# Substitutions in a Helical Minibinder Against Destrin

The starting design is a 63-residue minibinder that sits with two helices against destrin, an actin-depolymerizing protein.

Target sequence: MASGVQVADEVCRIFYDMKVRKCSTPEEIKKRKKAVIFCLSADKKCIIVEEGKEILVGDVGVTITDPFKHFVGMLPEKDCRYALYDASFETKESRKEELMFFLWAPELAPLKSKMIYASSKDAIKKKFQGIKHECQANGPEDLNRACIAEKLGGSLIVAFEGCPV

Starting binder sequence: GREEEIRRRMEEVLKVTLNTIRVKARQAREAMRAGDFDYAIEKAEEVVEIIRETVEFSKEIAQ

Folding the sequences together gives this model.
Amino acid sequence: MASGVQVADEVCRIFYDMKVRKCSTPEEIKKRKKAVIFCLSADKKCIIVEEGKEILVGDVGVTITDPFKHFVGMLPEKDCRYALYDASFETKESRKEELMFFLWAPELAPLKSKMIYASSKDAIKKKFQGIKHECQANGPEDLNRACIAEKLGGSLIVAFEGCPV
Amino acid sequence: GREEEIRRRMEEVLKVTLNTIRVKARQAREAMRAGDFDYAIEKAEEVVEIIRETVEFSKEIAQ
């Protein structure tokens, strides 16, 4: 339980695909994940993909206007999650896309769930080699644009997801 | 090694549990100021239970 959480192969595969961005055709790019949520399996022994909780690149600007707000809305009020979000942001010099890893541990989550997710964080992070940005959030107030810009690069960030910060 | 891994995991657990305790302590303080002493005691008792649960969970990590 507390000492032995496994990470499902699919979670690692999704991270690799999001990090490497091997998709080259417009059809492949539209199916690339912009955001994905992970949870514990029912027996609490494995970190798995949460079905139905994703944003695809092809959704942005079509069915989803504000992808970060949509992402935050997918996070449950009463339980913890991990997530990956492919943040699009700008400095004065360039536009960048970099993965952010999230631990969502809201106040209303059961204490046992918070402890399991907190203590398992290093196991999943070890699978996410090369990730640059991590955010732990205890409520939506920790996931506003100013907080995210600070995590991405502080005062160097001029825009997040196409909107000035 | 293993001892350092256990320490890091316990530190992460303490981070989330201390946040929970702070919320309960704030609720107790607000209740005291409002004269709702039964509610303040209820919140204090919840802090003790959080500590007990945290100790039990930490023992599992140390195994």

All structures and effects on binding described here come from computational prediction, not from laboratory measurement.

On the binder's first helix, V13, V16 and T17 meet a helical stretch of the target around M115. Binder R8 and E12 form salt bridges with target D122 and K121, respectively, while binder R9 hydrogen bonds to the backbone of target A2 and S119. On the second helix, I50 and E53 rest against target L111, and binder F57 lies among target A2, K112, M115, I116 and S119.

Each candidate is made from, and compared with, the parent sequence, meaning the best design so far. Substitutions always refer to the binder.

## Candidate 1: R9->Y

The R9->Y variant is predicted to bind less tightly than the parent sequence. Arginine donates hydrogen bonds to the backbone of target A2 and S119 and lies against target S3. The variant has no reliable placement, so it is only an inference that a rigid aromatic ring fits this spot poorly. R9 stays.

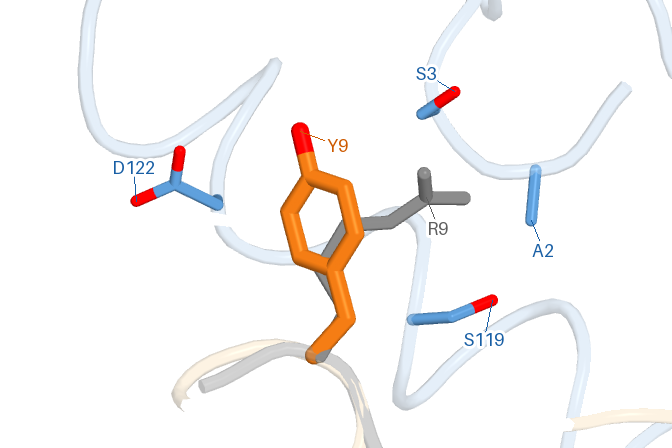
R9->Y beside target A2, S3, S119 and D122, with the old side chain in gray, the new one in orange and target residues in blue. Each close-up shows one of several predicted models, with close polar atoms joined by dashes; some don't hold up in repeat predictions, and the text doesn't count them.

## Candidate 2: I61->L

For this binder, I61->L is predicted to be binding-neutral. Near the end of the second helix, isoleucine only grazes target A2 and S119. Leucine, which branches farther from the backbone, meets them more fully, but the closer contact brings no evident advantage and is not adopted.

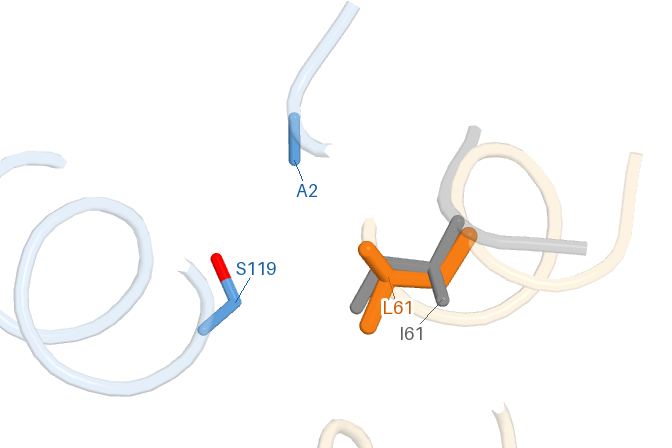
I61->L with target A2 and S119.

## Candidate 3: F57->W

Judged against the parent sequence, the F57->W variant's modelled hold on the target is far looser. Phenylalanine fits between target A2 and the helical surface around target M115 and I116. No dependable pose emerges with tryptophan, whose larger ring system may be hard to accommodate there. F57 is retained.

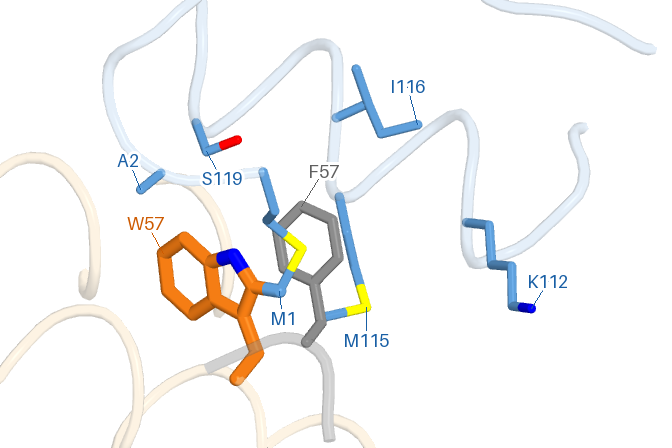
F57->W among target M1, A2, K112, M115, I116 and S119.

## Candidate 4: K15->S and F57->W

The computed outcome of K15->S with F57->W is a large loss of binding. Serine removes a first-helix positive charge close to target K121, which could ease repulsion, yet the binder cannot be placed with confidence. Tryptophan alone fares similarly and is the likely cause. Neither substitution is kept.

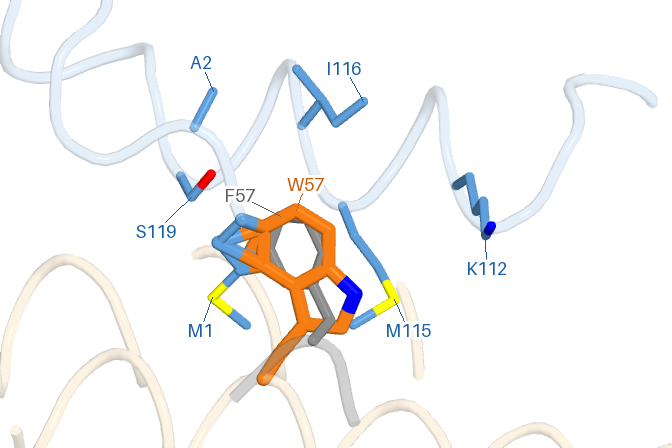
The F57->W site of this pair, with target A2, M115, I116 and S119.

## Candidate 5: R9->D and V16->K

Together, R9->D and V16->K are predicted to destabilize the complex greatly. Aspartate cannot donate arginine's hydrogen bonds and would bring negative charge near target D122. Lysine would put positive charge where valine lies against target K114, M115 and A118. Either could be costly, but the pose is uncertain and their effects cannot be separated. Both are dropped.

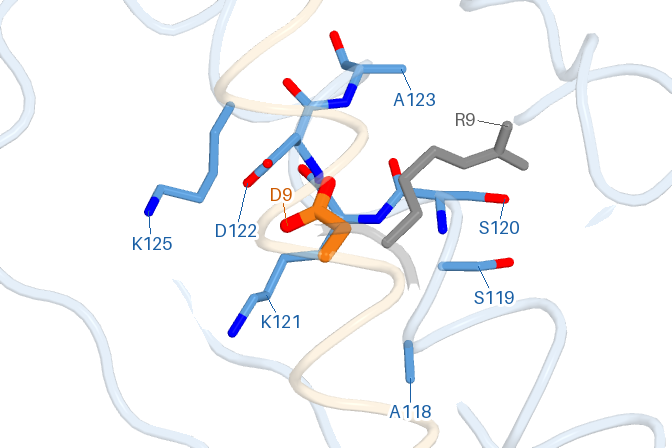
R9->D, with the variant laid onto the earlier design's pose, near target S119, K121 and D122.

## Candidate 6: E60->Q

E60->Q appears to have no real effect on predicted binding. Late in the second helix, glutamate skims target M1 and S3, and glutamine is similarly peripheral beside target M1 and A2. The charge seems to matter little at this edge, and the parent sequence stands.

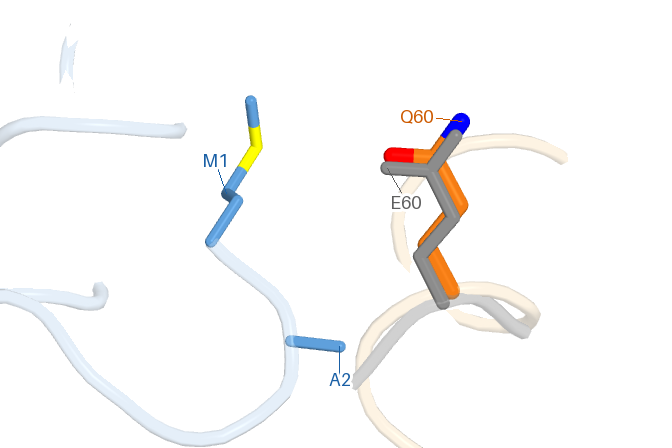
E60->Q near target M1 and A2.

## Candidate 7: M10->Q

The M10->Q variant is predicted to bind more tightly than the parent sequence. Neither side chain at this first-helix position touches destrin consistently. Elsewhere, binder V16 loses its packing with target M115, as does binder F57 with target S119, so the contacts do not explain the gain. This candidate becomes the parent sequence.

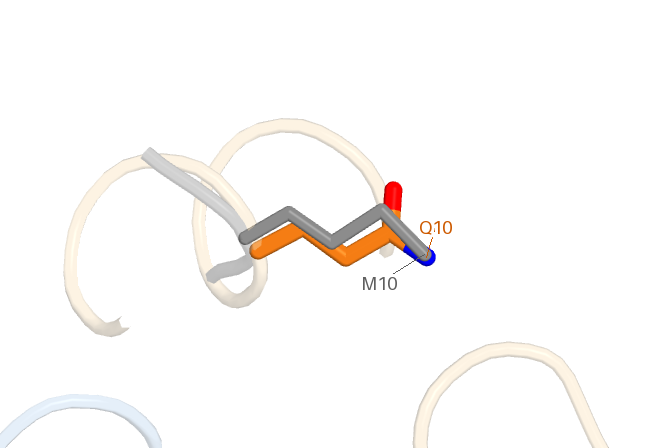
M10->Q, with no target residue close enough to be drawn.

## Candidate 8: Q27->K and I50->V

For this binder, Q27->K with I50->V helps predicted binding. On the first helix, glutamine has no steady partner, whereas lysine forms a salt bridge with E107 in a target loop. On the second, the smaller valine preserves isoleucine's contact with target L111. Binder N19 also gains packing against target N138, and binder F57 regains target S119.

Charge pairing is a plausible contributor, but neither substitution is tested alone. Both pass into the parent sequence.

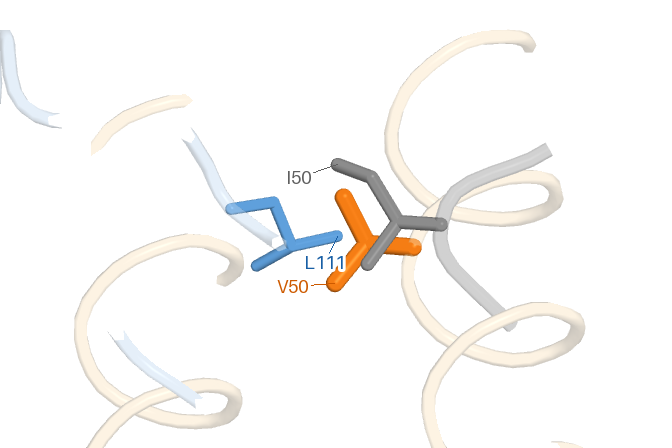
I50->V beside target L111.

## Candidate 9: R9->I

Judged against the parent sequence, the R9->I variant's predicted hold is neither firmer nor looser. Isoleucine gives up the hydrogen bonds to the backbone of target A2 and S119 and instead rests against the latter, while binder E12 loses its packing with target A118.

Compact nonpolar packing may compensate for the missing bonds, which suggests that their loss alone does not account for the earlier tyrosine result. R9 remains.

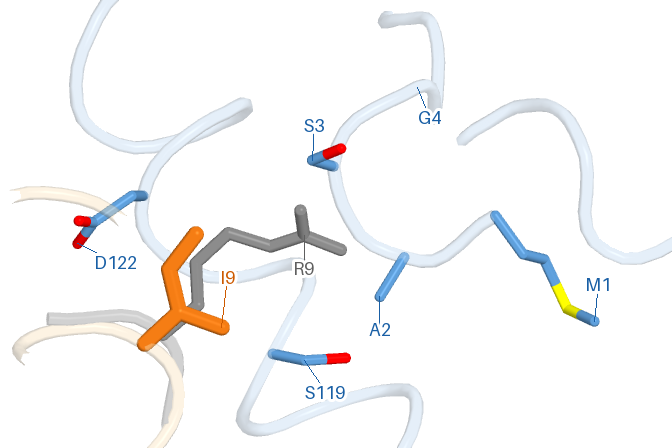
R9->I with target A2, S3, S119 and D122.

## Candidate 10: E12->D

The predicted outcome of E12->D is a gain in binding. Aspartate is one methylene shorter, yet keeps the salt bridge to target K121 and the packing against target A118 and K121. Elsewhere, binder N19 gains a hydrogen bond to target N138, and binder I61 settles against target S119. Less favorably, binder T17 loses packing with target L111, and binder E5 approaches the like charge of target D122.

The shorter acid may let the helices seat better while preserving the charge pair. D12 is carried forward.

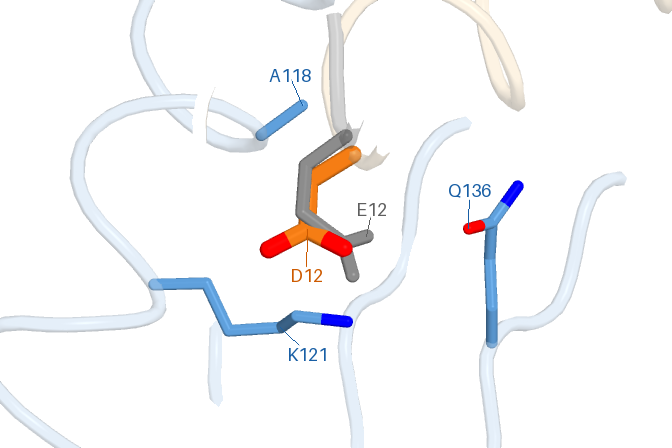
E12->D with target A118, K121 and Q136.

## Candidate 11: D12->Y and T54->K

In the prediction, D12->Y with T54->K strongly destabilizes the complex. Tyrosine still covers target A118 and K121 and adds packing and a hydrogen bond with target D122, but the salt bridge disappears. Binder N19 also loses its contacts with target N138. On the second helix, lysine, like threonine, only brushes target M115.

The lost charge pair and a new charge near a nonpolar surface are both possible causes. Neither substitution is isolated, and neither is kept.

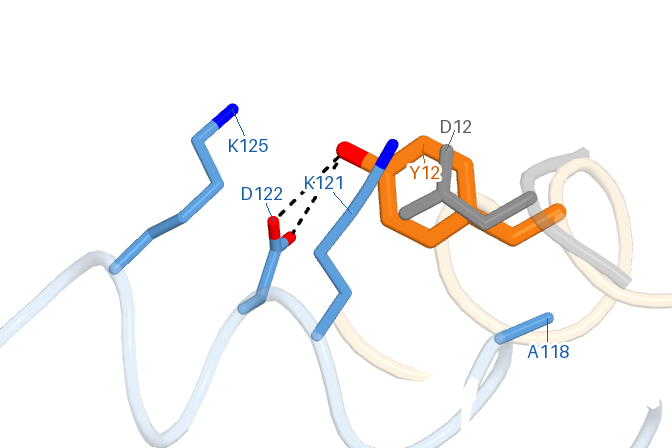
D12->Y with target A118, K121, D122 and K125.

## Candidate 12: K15->T and N19->E

K15->T with N19->E appears to leave computed binding about the same. Threonine, like lysine, makes only glancing contact with target Q136. One helical turn along, glutamate stays against target N138 without asparagine's hydrogen bond, and binder D12 loses packing with target K121. This flank seems tolerant, although opposing effects could cancel. The parent sequence is unchanged.

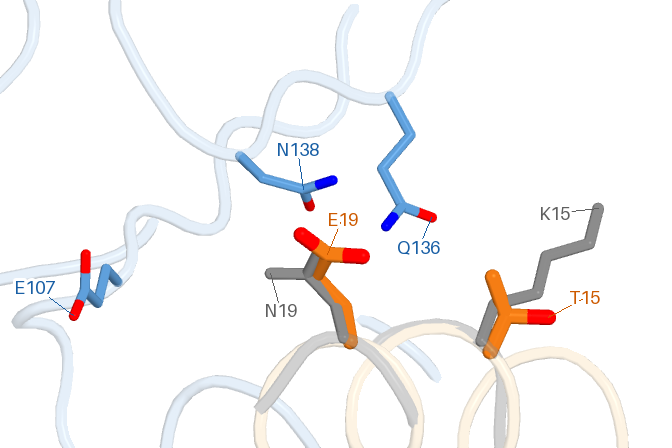
K15->T and N19->E near target E107, Q136 and N138.

## Candidate 13: D12->G

The D12->G variant is expected to bind less tightly than the parent sequence. Glycine forfeits the salt bridge and packing with target K121 and scarcely reaches target A118. Binder I61 also loses its packing with target S119. The result supports a role for the acid, though glycine's tendency to weaken helices may contribute. D12 stays.

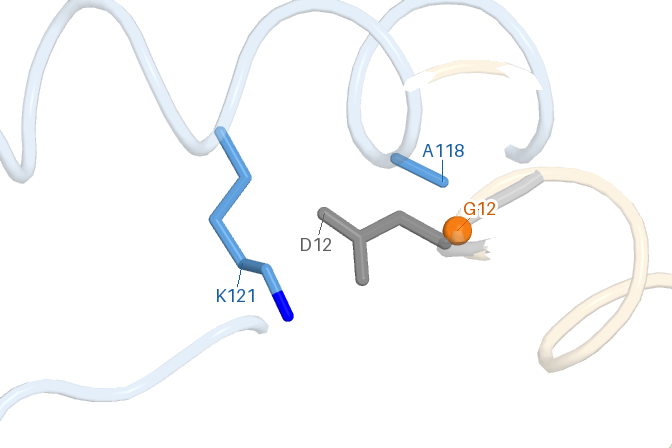
D12->G beside target A118 and K121.

## Candidate 14: F57->W

For the current binder, F57->W hinders predicted binding. This time tryptophan can be placed: it retains phenylalanine's contacts with target A2, M115, I116 and S119 and adds target M1. Binder E5 gains packing against target K126, but binder V13 loses its own against target M115.

The larger ring may disturb the fit of the neighboring helix, so touching more of the target need not be an advantage. Phenylalanine is kept.

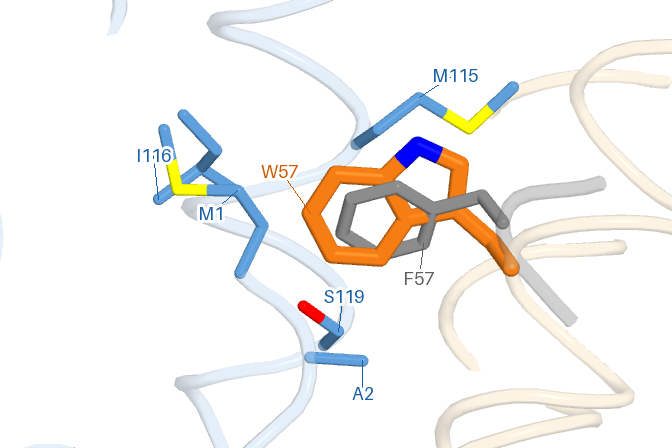
F57->W among target M1, A2, M115, I116 and S119.

## Candidate 15: N19->Q and E53->K

With N19->Q and E53->K, the modelled hold on destrin is about as firm as that of the parent sequence. Glutamine keeps the packing against target N138 but loses the hydrogen bond. Lysine lies against target L111 as glutamate does, which suggests that this contact uses the side chain's hydrocarbon portion, whatever its charge. The pair is not adopted.

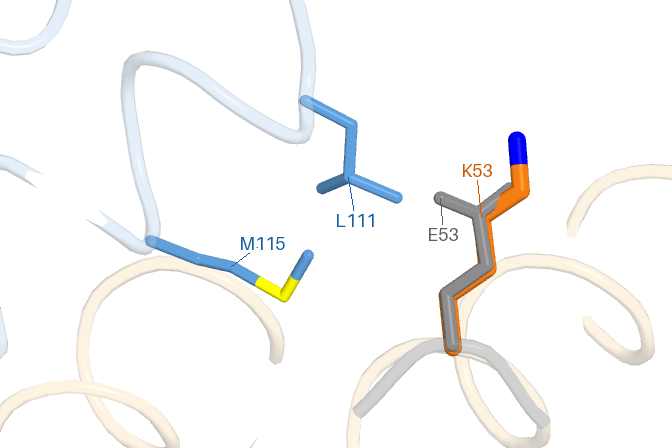
E53->K with target L111 and M115.

## Candidate 16: N19->Y

The computed outcome of N19->Y is no real change in binding. Tyrosine stays against target N138 and exchanges the hydrogen bond with that residue for one with target E141. Along with the glutamate and glutamine variants, this suggests that the particular bond made by asparagine is dispensable. N19 remains.

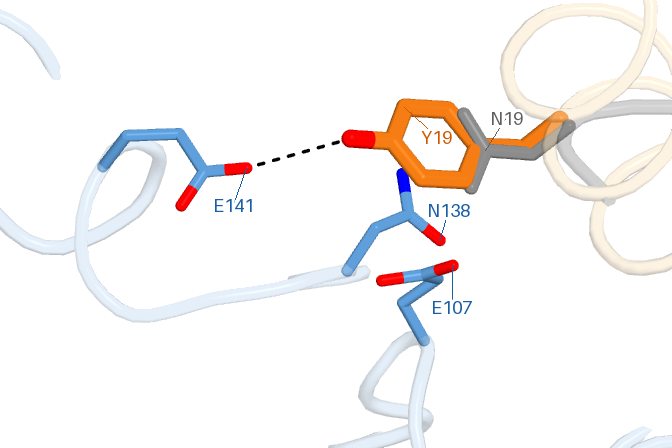
N19->Y near target E107, N138 and E141.

## Candidate 17: V13->M

V13->M is predicted to destabilize the complex. Valine touches target M115 and S119, whereas methionine keeps only the former. Binder V16 gains contact with target A105, but packing is lost between binder D12 and target A118 and between binder F57 and target S119. The longer side chain probably disrupts a close fit at the center of the interface, and valine is retained.

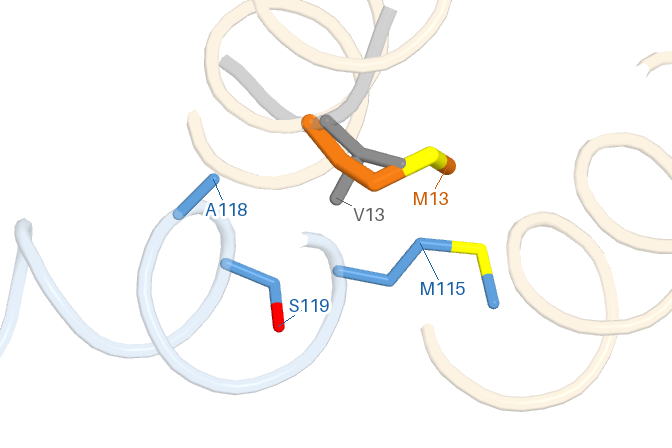
V13->M with target M115, A118 and S119.

## The resulting design

The best design overall is candidate 10, which carries M10->Q, E12->D, Q27->K and I50->V. Its predicted binding is far better than that of the starting design, and its interface is modelled with confidence.

Final binder sequence: GREEEIRRRQEDVLKVTLNTIRVKARKAREAMRAGDFDYAIEKAEEVVEVIRETVEFSKEIAQ

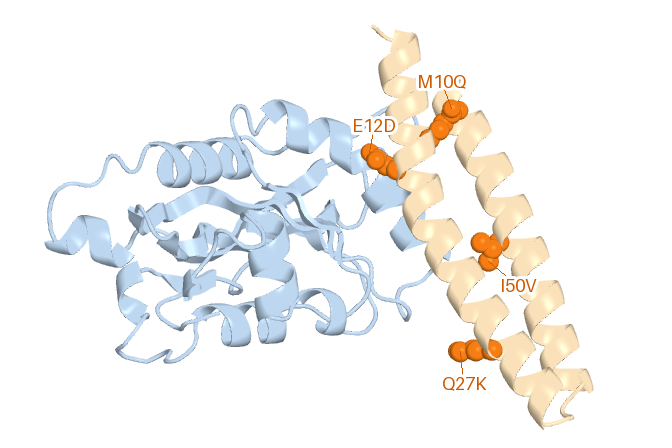
The whole final complex, with the target in pale blue, the binder in pale orange and side chains that differ from the start as orange spheres.

## What destrin asks of a binder

The predictions favor a closely fitted, largely nonpolar center over the target's helical surface from L111 to S119. Binder V13, V16, T17 and F57 cover the region around target M115, while binder V50 and E53 meet target L111. Size appears to matter: valine is preferred to methionine at binder position 13, and phenylalanine to tryptophan at 57.

Around that center, the predictions favor an acid at binder position 12 facing target K121, with aspartate ahead of glutamate. Binder R8 and E5 pair with target D122 and K126, respectively, and binder T20 hydrogen bonds to target K114, although these positions are never varied. Binder position 9 accepts arginine or isoleucine. Glutamine is favored over methionine at 10 for no visible reason. Binder K27 and V50 are supported only as a pair, and the salt bridge from that lysine to target E107 is not among the final design's contacts.

Binder positions 15, 19, 53, 60 and 61 appear more permissive. The predictions argue against extra bulk at 13 or 57, tyrosine at 9 and glycine at 12, and strongly against combining R9->D with V16->K or D12->Y with T54->K.